Side-chain edits in a minibinder against a RhuM family protein

The target is a virulence RhuM family protein from Bacteroidota, possibly a single domain of it, with this sequence: MEQNEKIVIYQTADGQTRIDVKLENDTVWLSQSQMAELFQTDRTSILKHIKNIYKSSELEENATCAIFAQVRSEGKRTIRRNIPYYNLDVIISVGYRVNSLRGTQFRIWANQVLNARRSYADDSREPHGRDGHDGQGYCQSH

Its site combines helices, strands and loops, and mixes hydrophobic side chains with polar ones. The starting design is a 65-residue minibinder with three helices: MSEQEREQLIGFIMGLLDFLIKSGLIKEPNKTSEEIEEILESKSDEELMKIIFEFLKFLSSEMNQ

Backbone model:
Amino acid sequence: MEQNEKIVIYQTADGQTRIDVKLENDTVWLSQSQMAELFQTDRTSILKHIKNIYKSSELEENATCAIFAQVRSEGKRTIRRNIPYYNLDVIISVGYRVNSLRGTQFRIWANQVLNARRSYADDSREPHGRDGHDGQGYCQSH
Amino acid sequence: MSEQEREQLIGFIMGLLDFLIKSGLIKEPNKTSEEIEEILESKSDEELMKIIFEFLKFLSSEMNQ
């Protein structure tokens, strides 16, 4: 199972720190509204950036967006809603497009993740798609 | 990482914490913002990077719970 793990090793400016991060298994998924809160911008801007990402074929929608059921209590009832969520690749790409302080700070973190690769420890092989976690939906085009 | 970059990451963590509190995803901490910043300033670069990643993972897992 070693082929399914992608390890990013952080190095600080002093060159001695390592952190393992698994980017390709998409342990982070956010909705449009969560990205708007994260980056301190409006949801309409987030949606516009996502549409541009997919229109330009920078990322593939089927690989980076999934529909998750959200279960909430409203009064005495449980409500289920299907909401599109976007993986870390989309979040990073949106972060590079937003004009906000939070966007700038996020990009510094993301650059440290990417730039901290050691030359040998950085496995540049393609990750194998072992994506059995999602409910298997594809985002509706609106 | 540089001192300027550390300052930006600490600011990011404070923003993430504020977002999580305002969203109702976590309870308001028993420490002031100034106390939390002092704690973060004592962390290593590695610890700061992990804290941000854990916040992002927390957001993601909350959607699946």

All structures and outcomes are computed: a prediction, rather than an assay, settles each comparison. Each candidate edits the best binder so far, called the reference, and is compared with it.

Relative to the starting design, p.Phe58Ile in helix 3 greatly strengthens the predicted association. The start has no reliable placement on the target, whereas this candidate does. Ile58 makes no lasting target contact here, so its benefit may be indirect. The edit is carried forward.

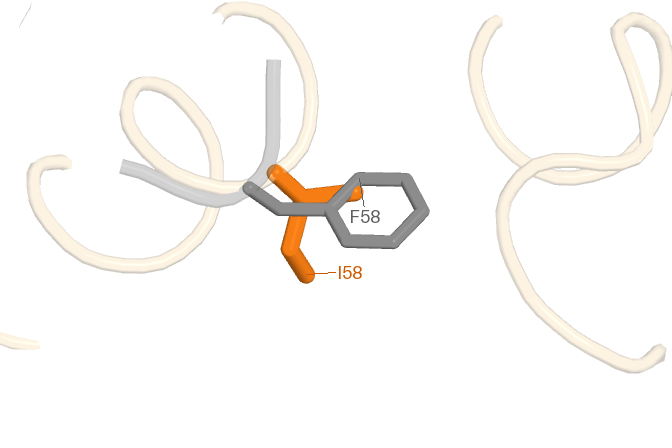
The p.Phe58Ile edit, old side chain gray and new orange, with no target residue (blue in other close-ups) near enough to draw. Dashes in these pictures mark polar contacts in a single prediction; the description keeps to bonds found in a majority of the models.

The p.Glu62Leu candidate is predicted to bind far less tightly than the reference. Glu62, late in helix 3, has no stable target partner in the reference, so contacts do not explain why leucine leaves the binder's placement uncertain.

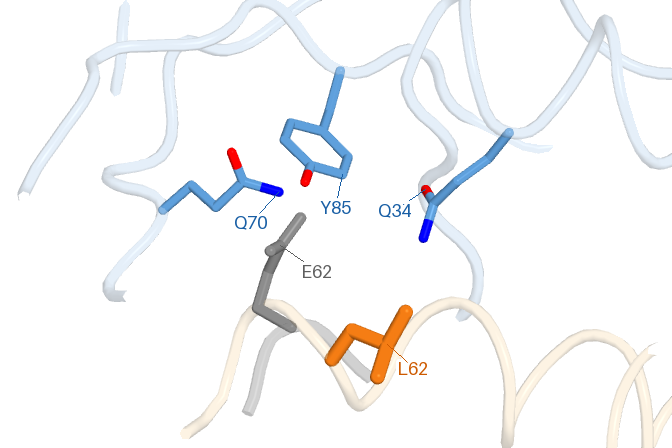
The p.Glu62Leu edit, overlaid on the reference pose, with target Gln34, Gln70 and Tyr85.

Candidate p.Phe12Trp/p.Leu16Pro, in helix 1, shows a large loss of predicted affinity and cannot be reliably positioned. Binder Phe12 rests against target Leu38, Arg102, Gln105 and Phe106, while binder Leu16 grazes target Leu38 and Arg102. Tryptophan may crowd this patch and proline may disrupt the helix, but their effects cannot be separated.

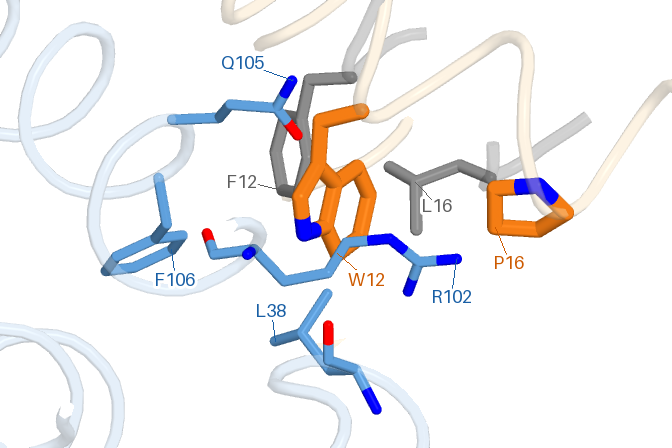
The p.Phe12Trp/p.Leu16Pro edits, overlaid on the reference pose, with target Leu38, Arg102, Gln105 and Phe106.

Against the reference, p.Ile52Leu in helix 3 greatly weakens the modelled association, leaving no dependable binding arrangement. Binder Ile52 lies against target Trp109. Leucine has similar size and hydrophobicity but branches differently, which suggests that shape matters here.

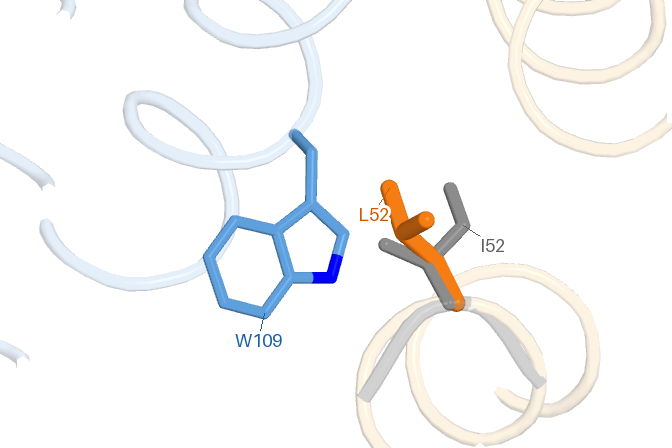
The p.Ile52Leu edit, overlaid on the reference pose, with target Trp109.

With p.Glu62Tyr, the complex is predicted to be far less tight, and its geometry becomes uncertain. No lasting contact of binder Glu62 accounts for this. Tyrosine and leucine both remove a negative charge and add hydrophobic surface, either of which may be unwelcome.

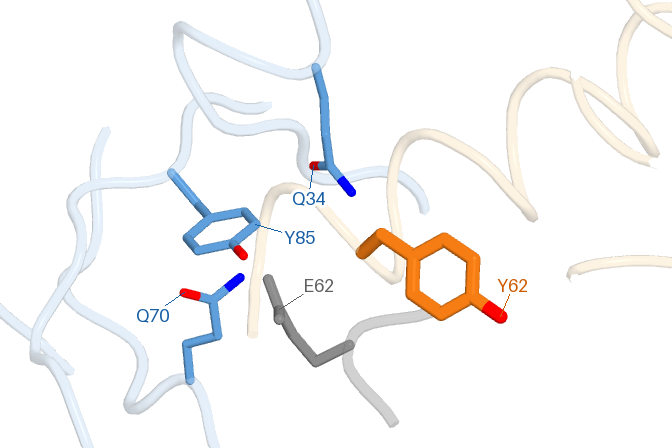
The p.Glu62Tyr edit, overlaid on the reference pose, with target Gln34, Gln70 and Tyr85.

Candidate p.Glu5Leu/p.Lys57Leu suffers a large predicted affinity loss and has no reliable placement. In the reference, Glu5 in helix 1 leans on target Ile108, and Lys57 in helix 3 brushes target Val21, Lys22, Thr27 and Val28. Both edits exchange a charged side chain for a hydrophobic one, and neither can be blamed alone.

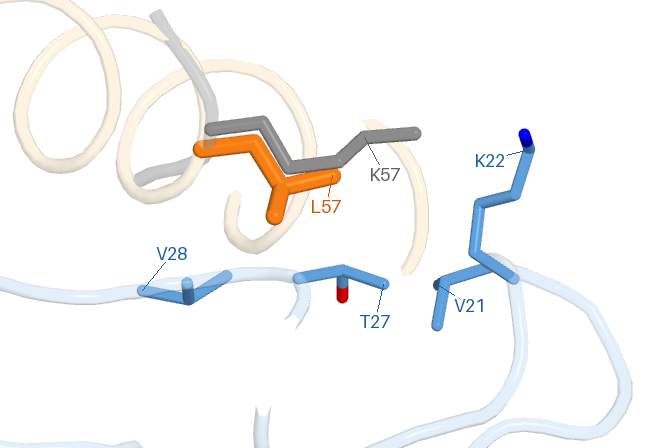
The p.Lys57Leu edit, overlaid on the reference pose, with target Val21, Lys22, Thr27 and Val28.

Relative to the reference, p.Glu46Asn in helix 3 leaves the predicted association about the same. The binder shifts, but neither glutamate nor asparagine engages the target consistently, which fits the neutral result. The edit is not retained.

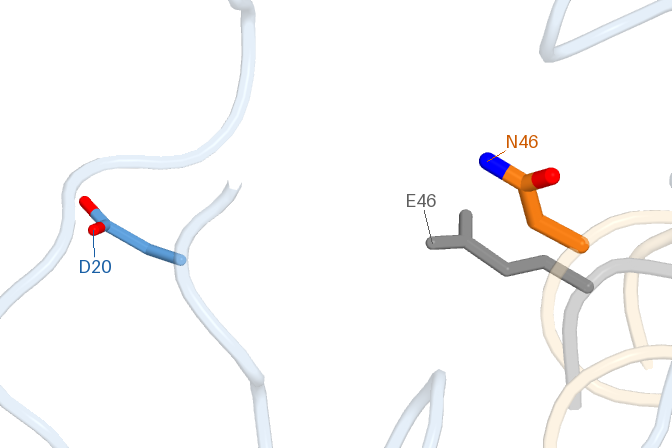
The p.Glu46Asn edit with target Asp20.

The p.Ser23Lys candidate is predicted to bind more tightly than the reference. The short serine in helix 1 has no regular target partner, whereas lysine forms a salt bridge with target Glu37. Its reach and positive charge plausibly explain the gain, and this candidate becomes the reference.

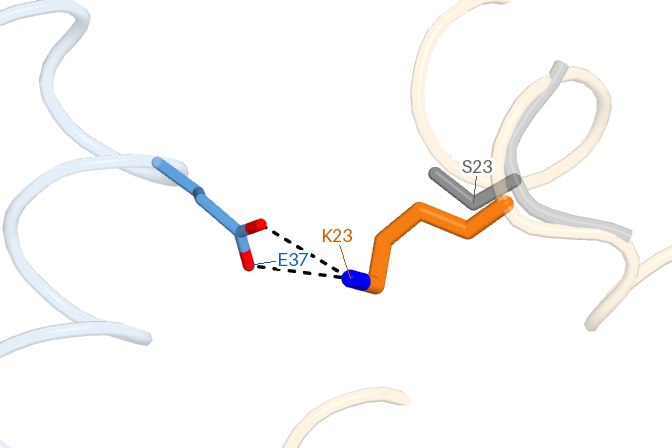
The p.Ser23Lys edit with target Glu37, the earlier binder overlaid on the new pose.

For p.Glu5Ser, predicted affinity falls sharply. Glutamate packs against target Ile108, probably through its methylene groups, while the shorter serine scarcely reaches it. Distant contacts also disappear: binder Glu62 loses the hydrogen bond it now makes to target Gln34, and binder Met63 loses its packing against target Trp29 and Phe68.

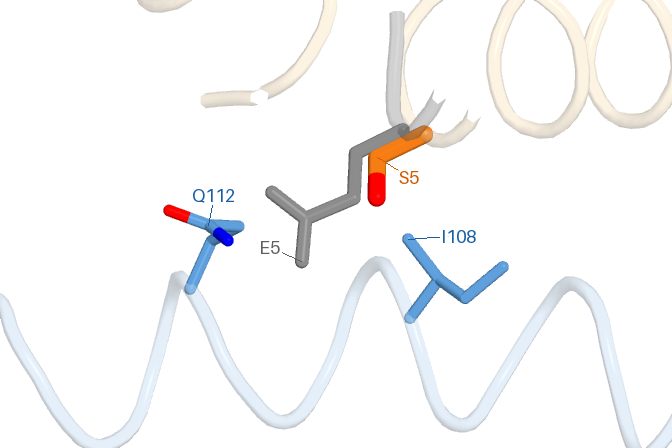
The p.Glu5Ser edit with target Ile108 and Gln112.

Compared with the reference, p.Phe12Gln/p.Phe19Met in helix 1 greatly weakens the computed association and leaves the binder's position unresolved. Binder Phe12 sits against target Arg102, Gln105 and Phe106, and binder Phe19 against target Glu37. Polar glutamine may replace the phenyl ring poorly, although the accompanying edit prevents a firm attribution.

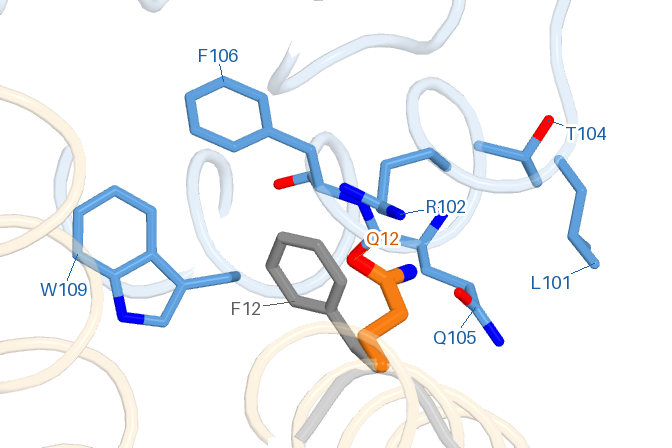
The p.Phe12Gln edit, overlaid on the reference pose, with target residues including Arg102, Gln105 and Phe106.

The p.Lys27Thr candidate is expected to bind about as tightly as the reference. This loop position loses its packing against target Ala13 but keeps its hydrogen bond with target Gln11. That bond joins the two backbones, which may explain why the side chain can change. The reference keeps lysine.

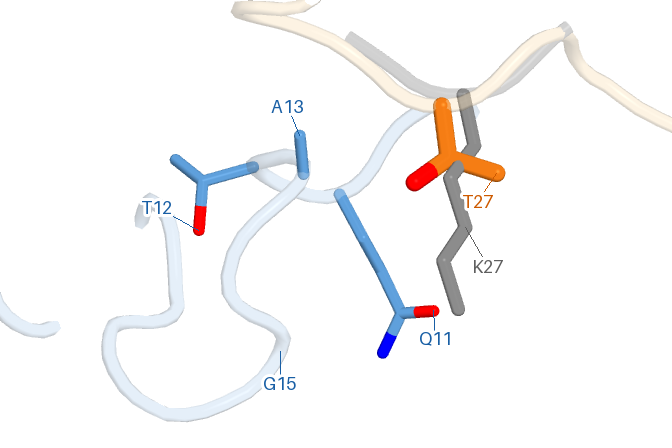
The p.Lys27Thr edit with target Gln11, Thr12, Ala13 and Gly15.

Candidate p.Phe19Ile/p.Glu47Arg gains predicted affinity. Isoleucine preserves the packing against target Glu37, and position 47 in helix 3 has no persistent target contact before or after. Binder Leu16 now packs against target Leu38, perhaps because a smaller neighbour lets it settle, though the charge reversal could also contribute to the gain. Both edits are carried forward, their separate effects unknown.

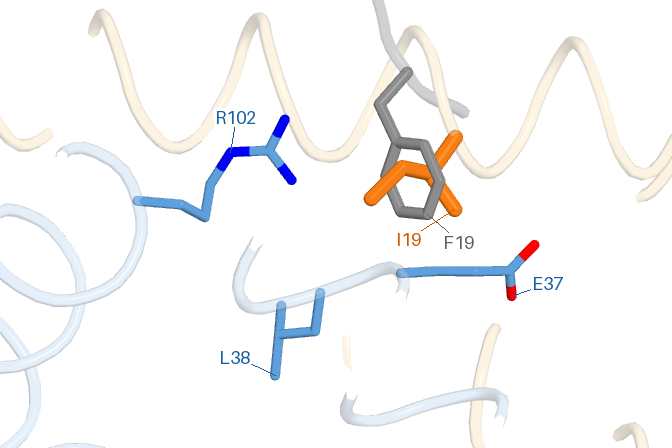
The p.Phe19Ile edit with target Glu37, Leu38 and Arg102.

Relative to this reference, p.Glu5Ala/p.Leu25Phe greatly weakens the predicted association. Alanine, like serine, only skims target Ile108. In the binder's loop, phenylalanine gives up leucine's faint contacts with target Gln11, Thr12 and Ala13. Binder Leu16, Ile39 and Leu59 also lose their packing against target Leu38, Ile9 and Gln34, respectively. Either edit could be responsible.

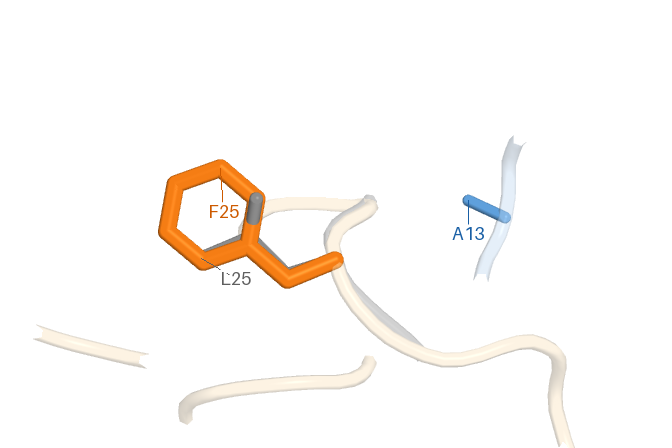
The p.Leu25Phe edit with target Ala13.

The p.Ile52Arg candidate is predicted to bind far less tightly, with no trustworthy placement. A long, charged side chain replaces the compact one lying against target Trp109. Together with the leucine result, this suggests a need for isoleucine's particular hydrophobic shape.

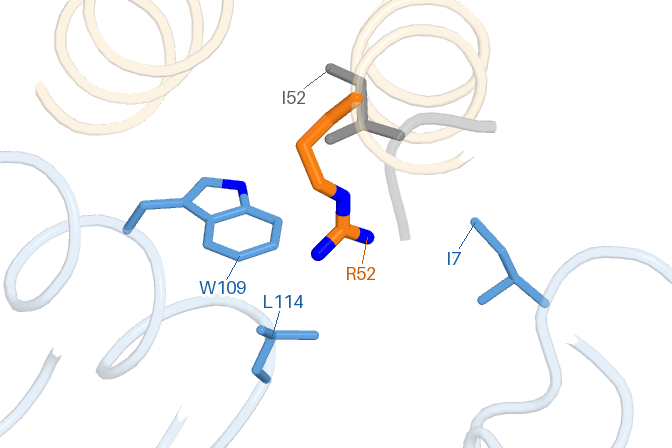
The p.Ile52Arg edit with target Ile7, Trp109 and Leu114.

For p.Lys23Tyr/p.Arg47Phe, the predicted affinity loss is large. Tyrosine cannot keep the salt bridge and only brushes target Gln34 and Glu37, while position 47 still lacks a stable partner. The binder shifts and its Lys22 pairs with target Glu37 instead, but its Leu16, Ile26 and Ile39 stop packing against target Leu38, Tyr10 and Ile9, respectively. The substitute bridge apparently cannot compensate for the combined edits.

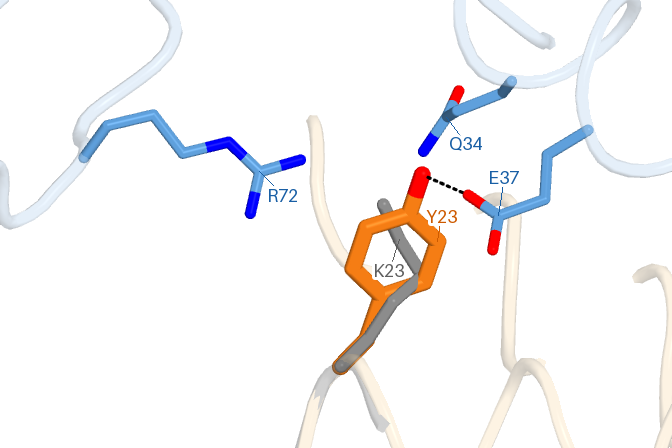
The p.Lys23Tyr edit with target Gln34, Glu37 and Arg72, the earlier binder overlaid on the new pose.

Against the reference, p.Glu62Met weakens the modelled association. The hydrogen bond to target Gln34 gives way to a glancing contact, the binder moves, and its Leu16, Ile39 and Leu59 lose their packing. Because leucine and tyrosine were disfavored in a reference lacking that bond, the preference may reflect glutamate's charge or polarity more generally.

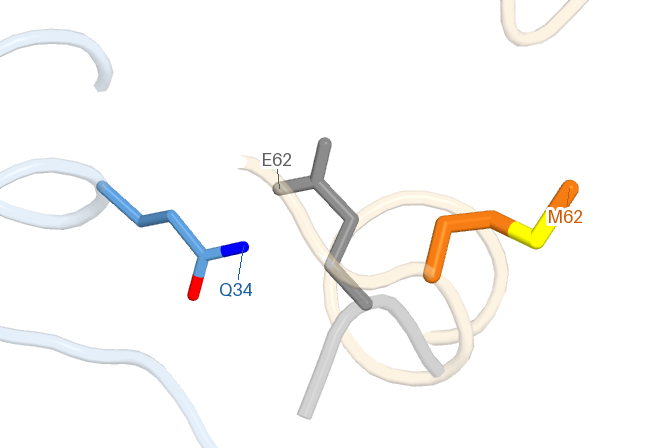
The p.Glu62Met edit with target Gln34.

Candidate p.Met49Thr, in helix 3, roughly matches the reference in predicted affinity. Threonine loses methionine's contact with target Gln112 but preserves both the packing and the backbone hydrogen bond with target Trp109, which seems the more important partner. The edit is not retained.

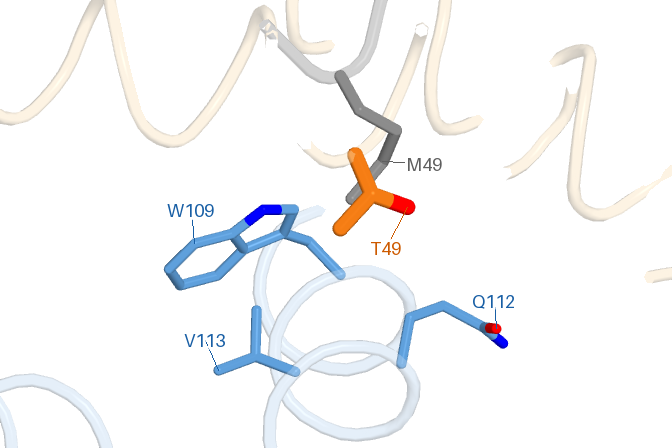
The p.Met49Thr edit with target Trp109, Gln112 and Val113.

With p.Leu17Val in helix 1, the complex is predicted to be about as tight as with the reference. The shorter valine loses a marginal contact with target Tyr10. Binder Ile26 and Phe55 also stop packing against that tyrosine, as does binder Phe53 against target Leu23. The contacts do not explain why these losses cost so little, and the reference stands.

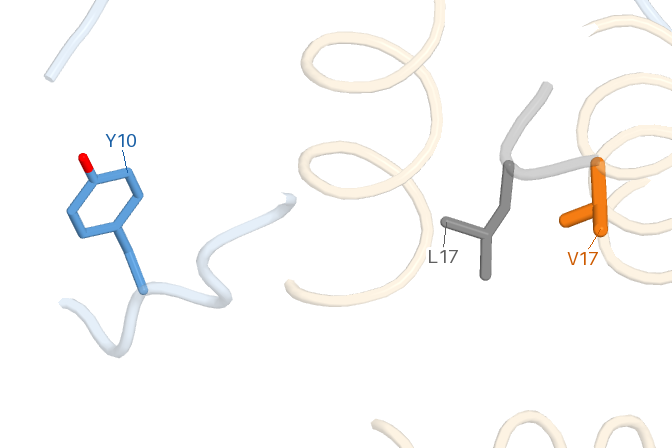
The p.Leu17Val edit with target Tyr10.

The best design overall carries p.Phe19Ile/p.Ser23Lys/p.Glu47Arg/p.Phe58Ile, has a confidently modelled interface, and is predicted to bind far more tightly than the start: MSEQEREQLIGFIMGLLDILIKKGLIKEPNKTSEEIEEILESKSDERLMKIIFEFLKILSSEMNQ

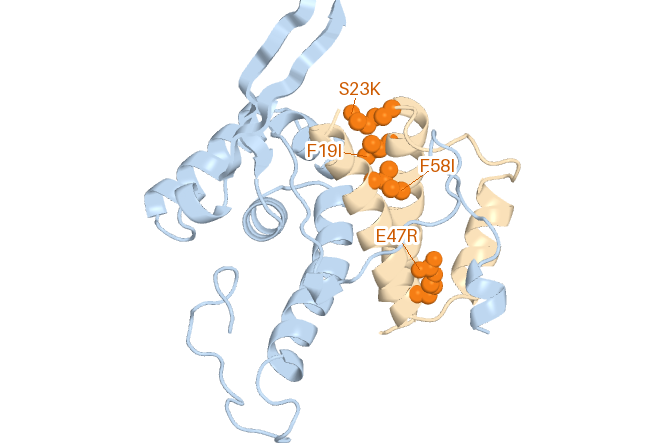
The final complex, with the target pale blue, the binder pale orange and side chains that differ from the start as orange spheres.

The predictions favor a binder that engages this target mainly through helices 1 and 3. Target Trp109 gathers the binder's hydrophobic Leu9, Met49, Ile52, Phe53 and Leu56, with isoleucine strongly preferred to leucine or arginine at position 52. Binder Phe12 covers the patch around target Phe106, although it is only ever edited alongside another residue. Isoleucine is much preferred to phenylalanine at binder position 58, which in the final complex lies against target Tyr10 and Ile19. Binder Met63 extends the hydrophobic interface to target Trp29, Phe68 and Tyr85.

Around this packing, the predictions favor long, charged side chains: binder Lys23 to pair with target Glu37, binder Glu5 to reach target Ile108, and binder Glu62 to hydrogen-bond with target Gln34. Binder Ile19 and Arg47 are favored as a pair, while positions 17, 27, 46 and 49 tolerate the smaller residues tried. The changes predicted to be worth avoiding are shortening position 5, reshaping position 52, making position 62 hydrophobic and, on the evidence of paired edits, replacing Phe12 or putting proline within helix 1.